# Side-chain replacements in an antibody Fv against a Helicobacter pylori zinc finger protein

The target was the CHC2 zinc finger domain-containing protein from Helicobacter pylori: MIINFEGLKNIVSVVDVVEKYLDLHKCGANLKACCPFHDERSASFFISQEKNLFKCFGCGVSGDAFKFLQEFKKISFTEAIQEIASMYNYPLEYDNNEEKQEKKG

The starting Fv, with its heavy chain (HC) and light chain (LC) each numbered sequentially, was: VH: EVQLQQSGGELAKPGASVKMSCKSSGYTDTHYFIHWAKQAAGAGLEWIGYIRMSSGTTAYNAAFKGKATLAADKSSSTAYMAAAALTSEDSAVYYCARETQYGETYWGQGTTLTVSS VL: DVLMTQAPLTLPVSLGDQASISCRSSQALRVGDLFHDLEWYLQKPGQSPALLIYKISNRFSGVPDRFSGSGSGTDFTLKISRVEAEDLGVYYCFQSIFLPGTFGGGTKLEIK

Computed backbone of the complex, before any changes:
């Protein structure tokens, strides 16, 4: 079990994570893109920079950076934490050597 | 203090091209937009487009499609606007503006383009 | 394109007067219930435009509290509670909720 997740959550930007995968366009003080979770030709995926959250008004998927990776890459929450931690060079701490066990392929 | 420094004024002949620059000083954050706007003598402001410095993603006003091209160099915090096939109607002051992730904008001093008729 | 209509086009005032500038958009500057935005700029004679108000009502750093922005939907207002000489120039509203970004035609604030 990862025991220092809250520290990572407090520094992670949904914009940082999403922008590695999607081209973000301006919508006032916020950002938009075509939603990667359903088929559409108009932008319905929005990021609130102030709230650090995304929401698609087309398909209803919403959440934080970890949720985005889970849905986008079809990975577990633990795998999303590990990937985002790597982006931020954040050393994850595990209970009882679980770090080695969670790297199973 | 956030400052934008635009390149110097330009005098061009009809049919020529020009490339202007807009340099942001003092920051490494690329989560911002550089906007460009045109103001002909005695006229209001007209939005040309923007470039997002982090990704190079652009958006253009259709009125400037084919006229203006926006580019960026993240390593030098510099944005560029090129304008092609110049006519006297392109004579104007061209501004760049840096928009932060919070919606705050900082404007350059403007570059005056004069296209001789 | 979203048309931004300002009124009045010219606003003659005496120093110390209250001034009010209107900006109307051809469609609501809103996406869903979450994203609603408009900016105000002042261009003083011989200068670049400068931000006064962003996100409808937020004053930019260094902007005096005699400036206030308000409005929603299609109707927006900039107020100056006591006009000073440094406030003279042309005021523009700007939206970028819908691309292309569009400026209003400007309101010139000048001395009677």
């Amino acid at each position: 079990m990862i025991i220092n997740f809250e520290g990572l959550k407090n520094i992670v930007s949904v914009v940082d994570v999403v922008e590695k995968y999607l081209d973000l366009h301006k919508c006032g003080a916020n950002l938009k893109a075509c939603c990667p979770f359903h088929d559409e030709r108009s932008a319905s995926f929005f990021i609130s920079q102030e709230k650090n959250l995304f929401k698609c008004f087309g398909c209803g998927v919403s959440g934080d950076a970890f949720k985005f990776l889970q849905e986008f890459k079809k990975i577990s929450f633990t795998e999303a934490i590990q990937e985002i931690a790597s982006m931020y060079n954040y050393p994850l701490e595990y209970d009882n050597n679980e770090e080695k066990q969670e790297k199973k392929g | 203090e956030v400052q934008l420094q635009q390149s110097g004024g330009e005098l061009a002949k009809p049919g020529a091209s020009v490339k202007m620059s807009c340099k942001s000083s003092g920051y490494t954050d690329t989560h911002y937009f550089i906007h460009w706007a045109k103001q002909a003598a005695g006229a209001g402001l007209e939005w040309i487009g923007y470039i997002r410095m982090s990704s190079g993603t652009t958006a253009y006003n259709a009125a400037f499609k084919g006229k203006a091209t926006l580019a960026a160099d993240k390593s030098s915090s510099t944005a560029y606007m090129a304008a092609a096939a110049l006519t006297s109607e392109d004579s104007a002051v061209y501004y760049c503006a840096r928009e932060t992730q919070y919606g705050e904008t900082y404007w350059g001093q403007g570059t005056t383009l004069t296209v001789s008729s | 394109d979203v048309l931004m209509t300002q009124a009045p086009l010219t606003l003659p005032v005496s120093l110390g007067d209250q001034a009010s500038i209107s900006c109307r958009s051809s469609q609501a500057l809103r996406v869903g219930d979450l994203f609603h935005d408009l900016e105000w700029y002042l261009q003083k004679p011989g200068q670049s435009p400068a931000l006064l108000i962003y996100k409808i009502s937020n004053r930019f750093s260094g902007v005096p509290d005699r400036f206030s922005g308000s409005g929603s939907g299609t109707d927006f207002t900039l107020k100056i509670s006591r006009v000073e000489a440094e406030d003279l120039g042309v005021y523009y509203c700007f939206q970028s909720i819908f691309l292309p970004g569009t400026f209003g035609g400007g309101t010139k604030l000048e001395i009677k």

Every structure here was modeled, and every binding outcome was predicted from those models rather than measured.

## LC glycine 32 to asparagine

LC Gly32, in CDR-L1, had no steady contact with the target. Replacing it with asparagine was predicted to be harmless but no help, so the starting design remained the baseline. The new side chain reached target Phe57, though a polar amide probably had little to gain from that ring.

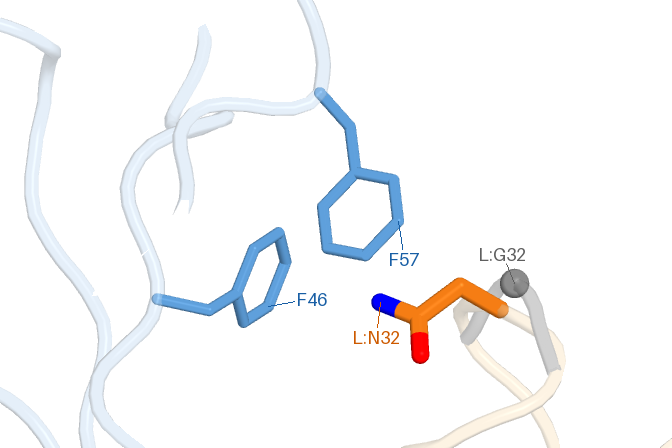
LC glycine 32 to asparagine near target Phe46 and Phe57, with the old side chain gray, the new one orange and target residues blue. Only one of the repeated predictions is pictured each time, with dashes for its possible hydrogen bonds; the description keeps to bonds found in a majority of the models.

## HC threonine 57 to valine and LC isoleucine 97 to methionine

HC Thr57, in CDR-H2, rested against target His25, while LC Ile97, in CDR-L3, lay against target Cys27 and Gly28. With valine and methionine in their places, the variant outperformed the baseline in silico and succeeded it.

HC Val57 kept His25 and also reached target Asp23, whereas LC Met97 retained only Cys27. Valine resembles threonine in shape but has no hydroxyl to strip of water, and flexible methionine may have suited the cysteine. Neither replacement could be credited separately.

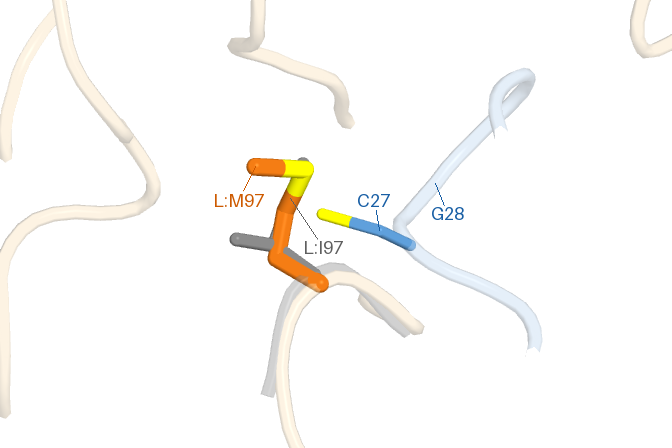
LC isoleucine 97 to methionine, with target Cys27 and Gly28.

## HC arginine 52 to tyrosine and LC glycine 101 to proline

HC Arg52, in CDR-H2, formed a salt bridge with Glu19 on a target helix and leaned on target Leu31. LC Gly101, in CDR-L3, made no lasting contact. The tyrosine and proline variant was far less likely to bind, by the model, and was dropped.

HC Tyr52 only grazed its surroundings, and a neutral ring could not replace the charge pair. LC Ser96 also lost its hydrogen bond to target Lys26, perhaps because the proline, itself clear of the target, constrained their shared loop.

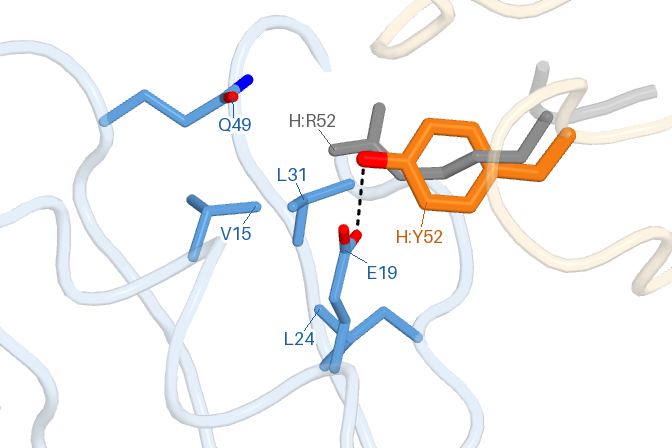
HC arginine 52 to tyrosine, with target Val15, Glu19, Leu24, Leu31 and Gln49.

## HC tyrosine 102 to glutamine and LC phenylalanine 35 to tyrosine

HC Tyr102, in CDR-H3, just brushed target Ala29. LC Phe35, in CDR-L1, covered target Asn30, Phe46, Ile47, Ser48 and Phe57. Changing them to glutamine and tyrosine was expected neither to help nor to hurt, and the baseline stood.

HC Gln102 had no steady partner, while LC Tyr35 covered the same patch as before. Apparently little had been lost or gained.

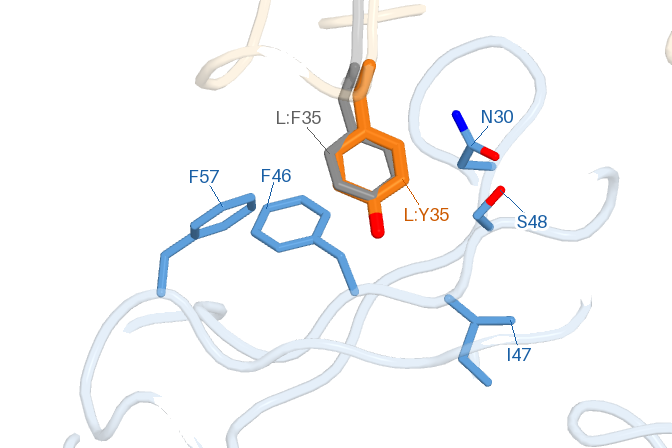
LC phenylalanine 35 to tyrosine, with target Asn30, Phe46, Ile47, Ser48 and Phe57.

## HC serine 55 to threonine and LC phenylalanine 35 to tyrosine

The same replacement on the LC Phe35 patch was next paired with threonine at HC Ser55, a CDR-H2 residue hydrogen-bonded to target Glu19. This variant underperformed in silico and was set aside.

HC Thr55 still touched Glu19 but without the hydrogen bond, and LC Tyr35 slipped off target Ile47. Since the tyrosine had been tolerated before, the threonine was the likelier cause: its extra methyl may have turned the hydroxyl away.

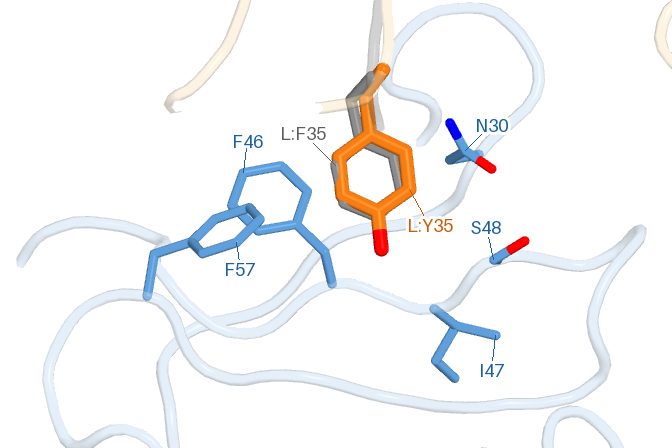
LC phenylalanine 35 to tyrosine in this variant, with target Asn30, Phe46, Ile47, Ser48 and Phe57.

## HC phenylalanine 33 to asparagine and LC serine 96 to histidine

HC Phe33, in CDR-H1, lay against target Lys26 and Leu31. LC Ser96, in CDR-L3, hydrogen-bonded to Lys26 and made a backbone-to-backbone bond with target Gly28. Asparagine and histidine together were predicted to be very harmful and were not kept.

LC His96 preserved both bonds, but HC Asn33 lost Leu31 and scarcely reached Lys26. Contacts with target Gln49, Ile47 and Ala29 disappeared elsewhere. The ring had probably supplied a nonpolar wall for the lysine's carbon chain, although histidine's bulk could also have contributed.

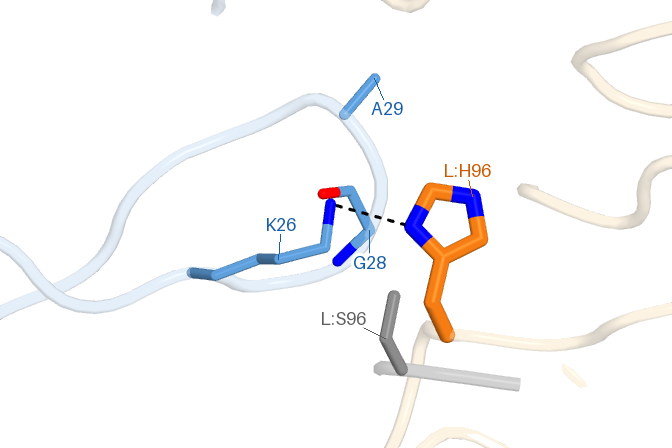
LC serine 96 to histidine, with target Lys26, Gly28 and Ala29.

## LC phenylalanine 35 to serine

Here serine alone replaced LC Phe35, the ring spanning the patch around target Phe46 and Phe57. By the model, the variant was about as likely to bind as the baseline, which stayed in place.

LC Ser35 kept only a faint touch on target Asn30. However, LC Asp33 now met Phe57, LC Leu34 met Phe46, and LC Val31 traded Phe57 for target Cys27. The loop seemed able to compensate, so a broad footprint did not make the ring essential.

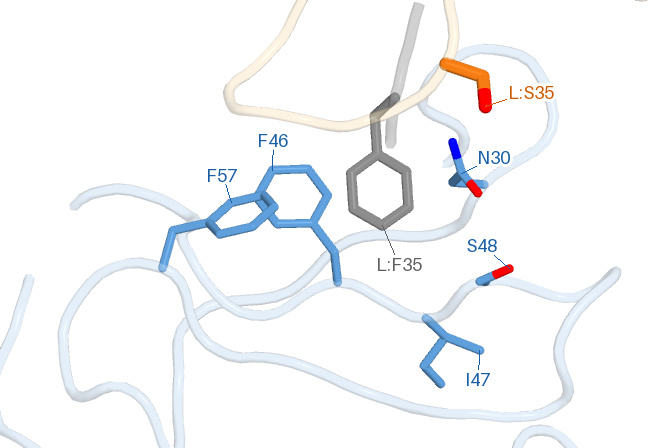
LC phenylalanine 35 to serine, with target Asn30, Phe46, Ile47, Ser48 and Phe57.

## HC tyrosine 50 to aspartate and LC aspartate 37 to methionine

HC Tyr50, in CDR-H2, lay along target Lys26 and hydrogen-bonded to its backbone and to target His25. LC Asp37, in CDR-L1, touched target Gly28 and bonded to the backbone of target Ala29. Substituting aspartate and methionine was expected to hurt badly, so the baseline was retained.

HC Asp50 hardly reached Lys26, and LC Met37 kept Gly28 but lost the Ala29 bond. The LC Ser96 bond to Lys26 also vanished. Both replacements removed backbone hydrogen bonds that had plausibly fixed this stretch of the target in position.

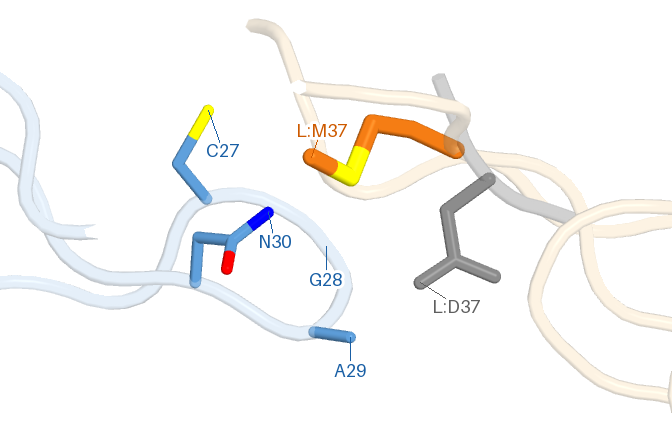
LC aspartate 37 to methionine, with target Cys27, Gly28, Ala29 and Asn30.

## LC phenylalanine 35 to leucine

Leucine offered a smaller, still nonpolar substitute for LC Phe35 on the patch around target Phe46. The variant performed on a par with the baseline in silico and was not adopted. LC Leu35 held target Asn30 and Phe46 but gave up Ile47, Ser48 and Phe57, again suggesting that the ring's full reach was dispensable.

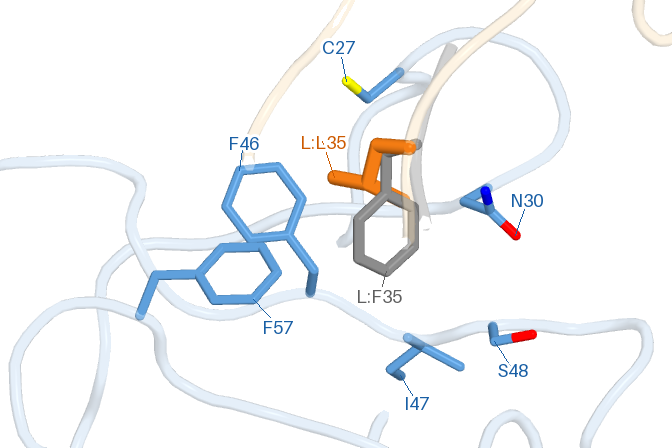
LC phenylalanine 35 to leucine, with target Cys27, Asn30, Phe46, Ile47, Ser48 and Phe57.

## HC tyrosine 50 to lysine

HC Tyr50, with its hydrogen bonds to target His25 and the Lys26 backbone, was changed to lysine. The model made this variant much less likely to bind, and it was discarded. No reliable binding arrangement emerged, so its contacts could not be read. Losing the tyrosine and placing a positive charge beside Lys26 were both plausible causes.

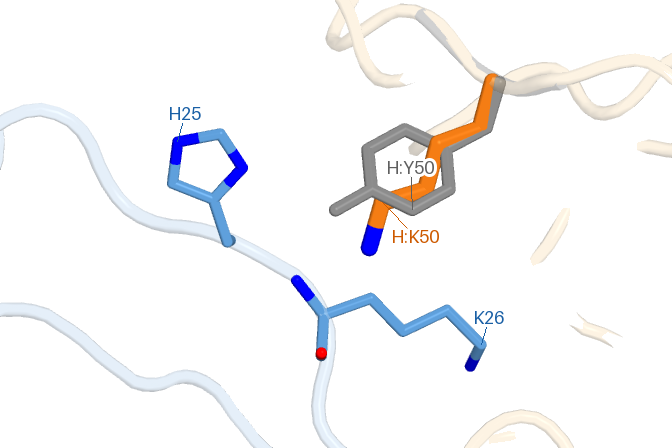
HC tyrosine 50 to lysine, with the variant overlaid on the earlier design's pose beside target His25 and Lys26.

## HC tyrosine 50 to phenylalanine

Phenylalanine removed only the hydroxyl from HC Tyr50, leaving the ring that flanked target Lys26. The replacement was predicted to be strongly harmful, and the baseline held.

HC Phe50 still lay against Lys26, but the hydrogen bonds were gone, as were contacts elsewhere with target Asp23 and Ala29. This clean comparison implied that the hydroxyl was crucial and that the ring alone was insufficient.

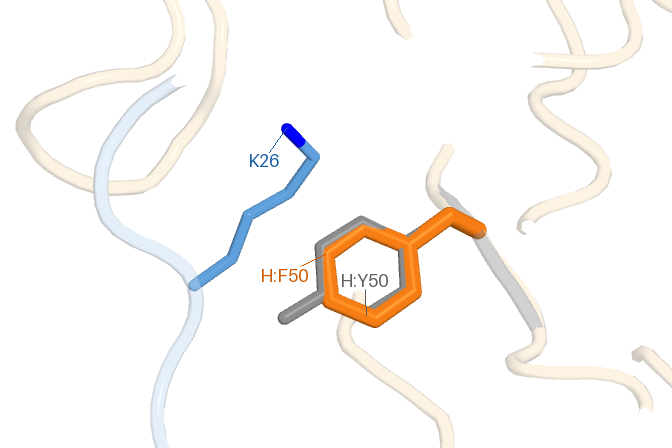
HC tyrosine 50 to phenylalanine beside target Lys26, with the old binder overlaid on the new pose.

## HC glutamine 101 to arginine

HC Gln101, in CDR-H3, engaged target Gln49 through a backbone hydrogen bond. With arginine there, the variant was more likely to bind, by the model, and became the baseline.

HC Arg101 formed a salt bridge with target Asp16 and a hydrogen bond to target Ser13. Its length and positive charge appeared to suit the acidic helix, outweighing some lost packing between HC Arg52 and target Glu19 and between LC Phe35 and target Ile47.

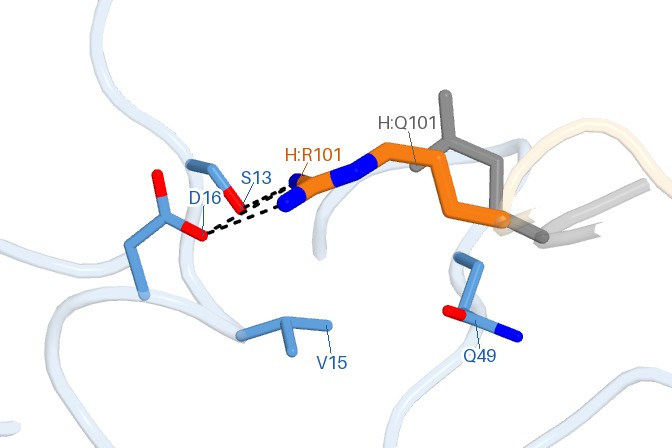
HC glutamine 101 to arginine, with target Ser13, Val15, Asp16 and Gln49.

## LC aspartate 37 to phenylalanine and LC lysine 55 to arginine

LC Asp37 bonded to the backbone of target Ala29, while LC Lys55, in CDR-L2, touched Ala29 and formed a salt bridge with target Glu50. The phenylalanine and arginine variant underperformed by a wide margin in silico and went no further.

LC Phe37 sat against target Gly28 and Ala29 but could not hydrogen-bond. LC Arg55 lost the salt bridge despite keeping the charge, and contacts with target Phe46 and Cys27 lapsed. The larger side chains may have crowded the small Gly28–Ala29 loop.

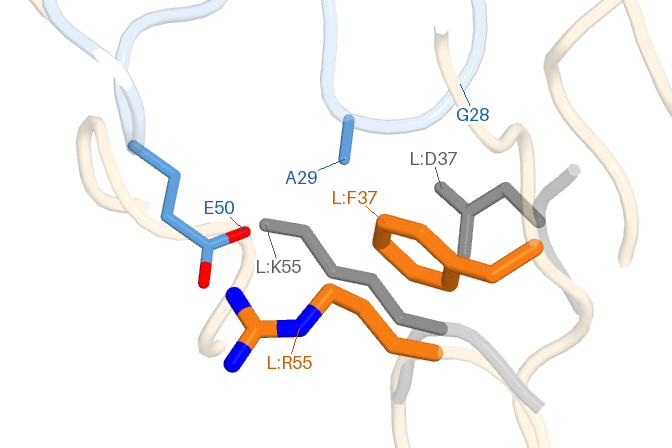
LC aspartate 37 to phenylalanine and LC lysine 55 to arginine, with target Gly28, Ala29 and Glu50.

## HC histidine 31 to phenylalanine and HC tyrosine 50 to valine

HC His31, in CDR-H1, hydrogen-bonded to target Asp16, and HC Tyr50 to the backbone of target Lys26. Replacing them with phenylalanine and valine was expected to hurt, and neither was carried forward.

HC Phe31 settled against target Val15, Leu31 and Gln49, and HC Val50 still touched Lys26. Both hydrogen bonds were lost, along with that from HC Ser54 to target Glu19. The added nonpolar contact apparently could not make up for them.

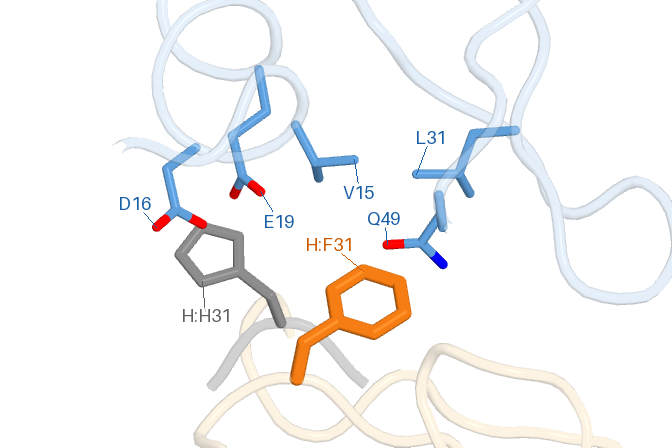
HC histidine 31 to phenylalanine, with target Val15, Asp16, Glu19, Leu31 and Gln49.

## HC tyrosine 50 to aspartate and LC serine 96 to leucine

HC Tyr50 and LC Ser96 both hydrogen-bonded to target Lys26. Their change to aspartate and leucine was predicted to be harmful, leaving the baseline as it was.

HC Asp50 made only glancing contact. LC Leu96 kept the backbone bond to target Gly28 and touched Lys26 without bonding to it, while HC Arg101 lost its bond to target Ser13. An acid near the lysine was seemingly no substitute for well-placed hydroxyls.

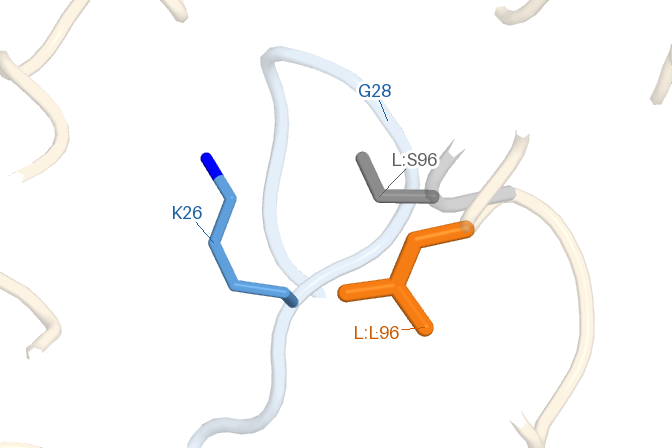
LC serine 96 to leucine, with target Lys26 and Gly28.

## HC tyrosine 50 to phenylalanine and LC phenylalanine 35 to methionine

This variant put phenylalanine at HC Tyr50, bonded to the target Lys26 backbone, and methionine at LC Phe35, which touched target Asn30, Phe46, Ser48 and Phe57. It was far less likely to bind, by the model, and was rejected.

HC Phe50 lost the bond, and the Fv shifted on the target, breaking the link from HC Ser54 to target Glu19. LC Met35 kept all its patch except Ser48. The missing hydroxyl, already costly by itself, was the probable cause.

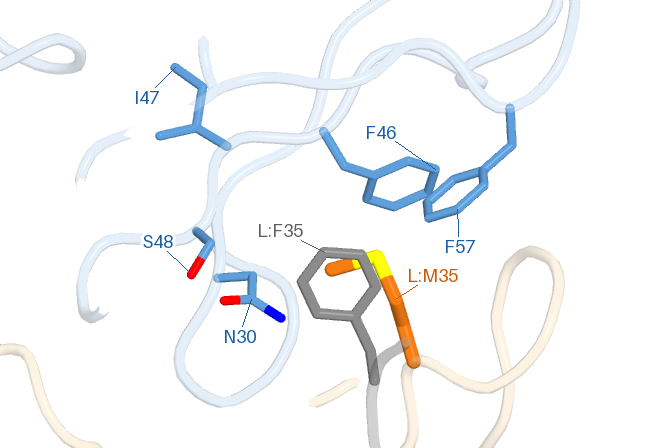
LC phenylalanine 35 to methionine, with target Asn30, Phe46, Ile47, Ser48 and Phe57.

## LC leucine 34 to glutamate and LC leucine 99 to glutamate

LC Leu34, in CDR-L1, rested on target Phe57, and LC Leu99, in CDR-L3, had no stable contact. Glutamate at both positions was predicted to be helpful, and this variant took over as the baseline.

LC Glu34 formed a salt bridge with target Lys51, LC Glu99 lightly touched target His25, and LC Phe35 regained target Ile47. The new charge pair was the most visible explanation, though the replacements were not tested apart.

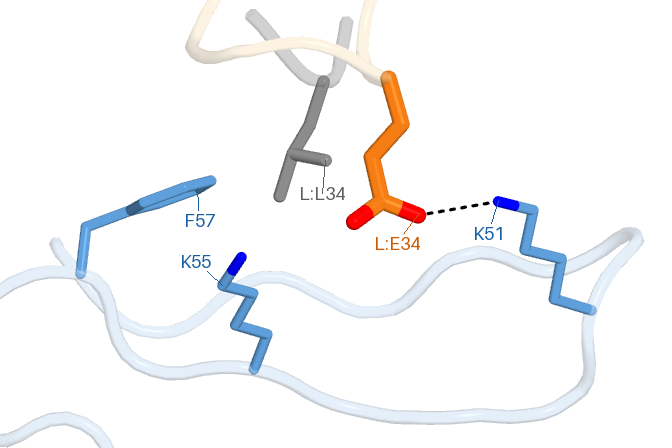
LC leucine 34 to glutamate, with target Lys51, Lys55 and Phe57.

## HC valine 57 to alanine and LC glutamate 34 to aspartate

HC Val57 contacted target Asp23 and His25, and LC Glu34 paired with target Lys51. Shortening them to alanine and aspartate gave a variant that underperformed in silico, so both longer residues stayed.

LC Asp34 preserved the salt bridge, whereas HC Ala57 merely skimmed target Leu24 and His25. Losing valine's packing seemed the likelier cause, although the shorter acid might have mattered too.

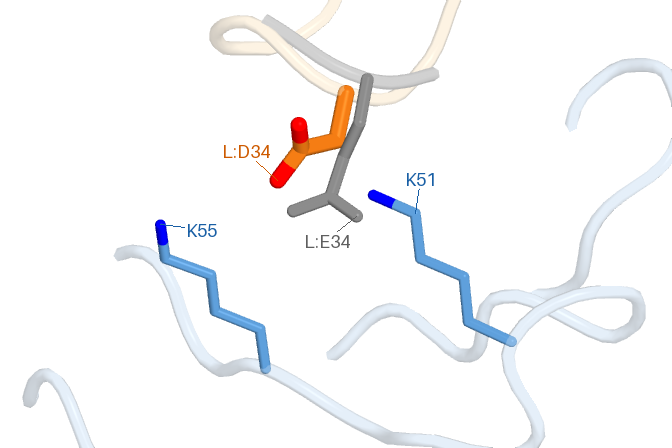
LC glutamate 34 to aspartate, with target Lys51 and Lys55.

## The final design

The best design carried HC Val57 and Arg101 with LC Glu34, Met97 and Glu99. It far outperformed the starting Fv in silico, and its interface was modeled with confidence.

Its sequence was: VH: EVQLQQSGGELAKPGASVKMSCKSSGYTDTHYFIHWAKQAAGAGLEWIGYIRMSSGVTAYNAAFKGKATLAADKSSSTAYMAAAALTSEDSAVYYCARETRYGETYWGQGTTLTVSS VL: DVLMTQAPLTLPVSLGDQASISCRSSQALRVGDEFHDLEWYLQKPGQSPALLIYKISNRFSGVPDRFSGSGSGTDFTLKISRVEAEDLGVYYCFQSMFEPGTFGGGTKLEIK

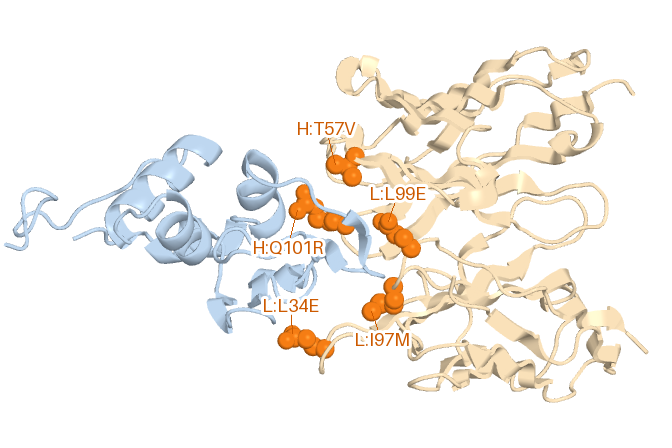
The whole final complex, with the target pale blue, the binder pale orange and side chains that differ from the start as orange spheres.

## What this target wants from a binder

The predictions favored a close fit around target Lys26, with rings from HC Phe33 and Tyr50, contact from HC His35, a salt bridge from HC Glu99 and a hydrogen bond from LC Ser96. Tyrosine at HC position 50 was the clearest requirement, as every variant lacking it was predicted to bind less well. Next to it, the target's Gly28–Ala29 loop appeared to need backbone hydrogen bonds from LC Ser96 and Asp37.

Around this center, the models favored complementary charges: HC Arg52 and Arg101 for target Glu19 and Asp16, LC Lys55 for target Glu50, and LC Glu34 for target Lys51. Serines at HC positions 54 and 55 seemed to suit Glu19, while HC Val57 and LC Met97 supplied nonpolar contact at target His25 and Cys27. LC position 35 was permissive despite its broad footprint.

The predictions argued against removing the HC Tyr50 hydroxyl, trading hydrogen bonds or salt bridges for nonpolar bulk, and enlarging the side chains facing target Gly28 and Ala29.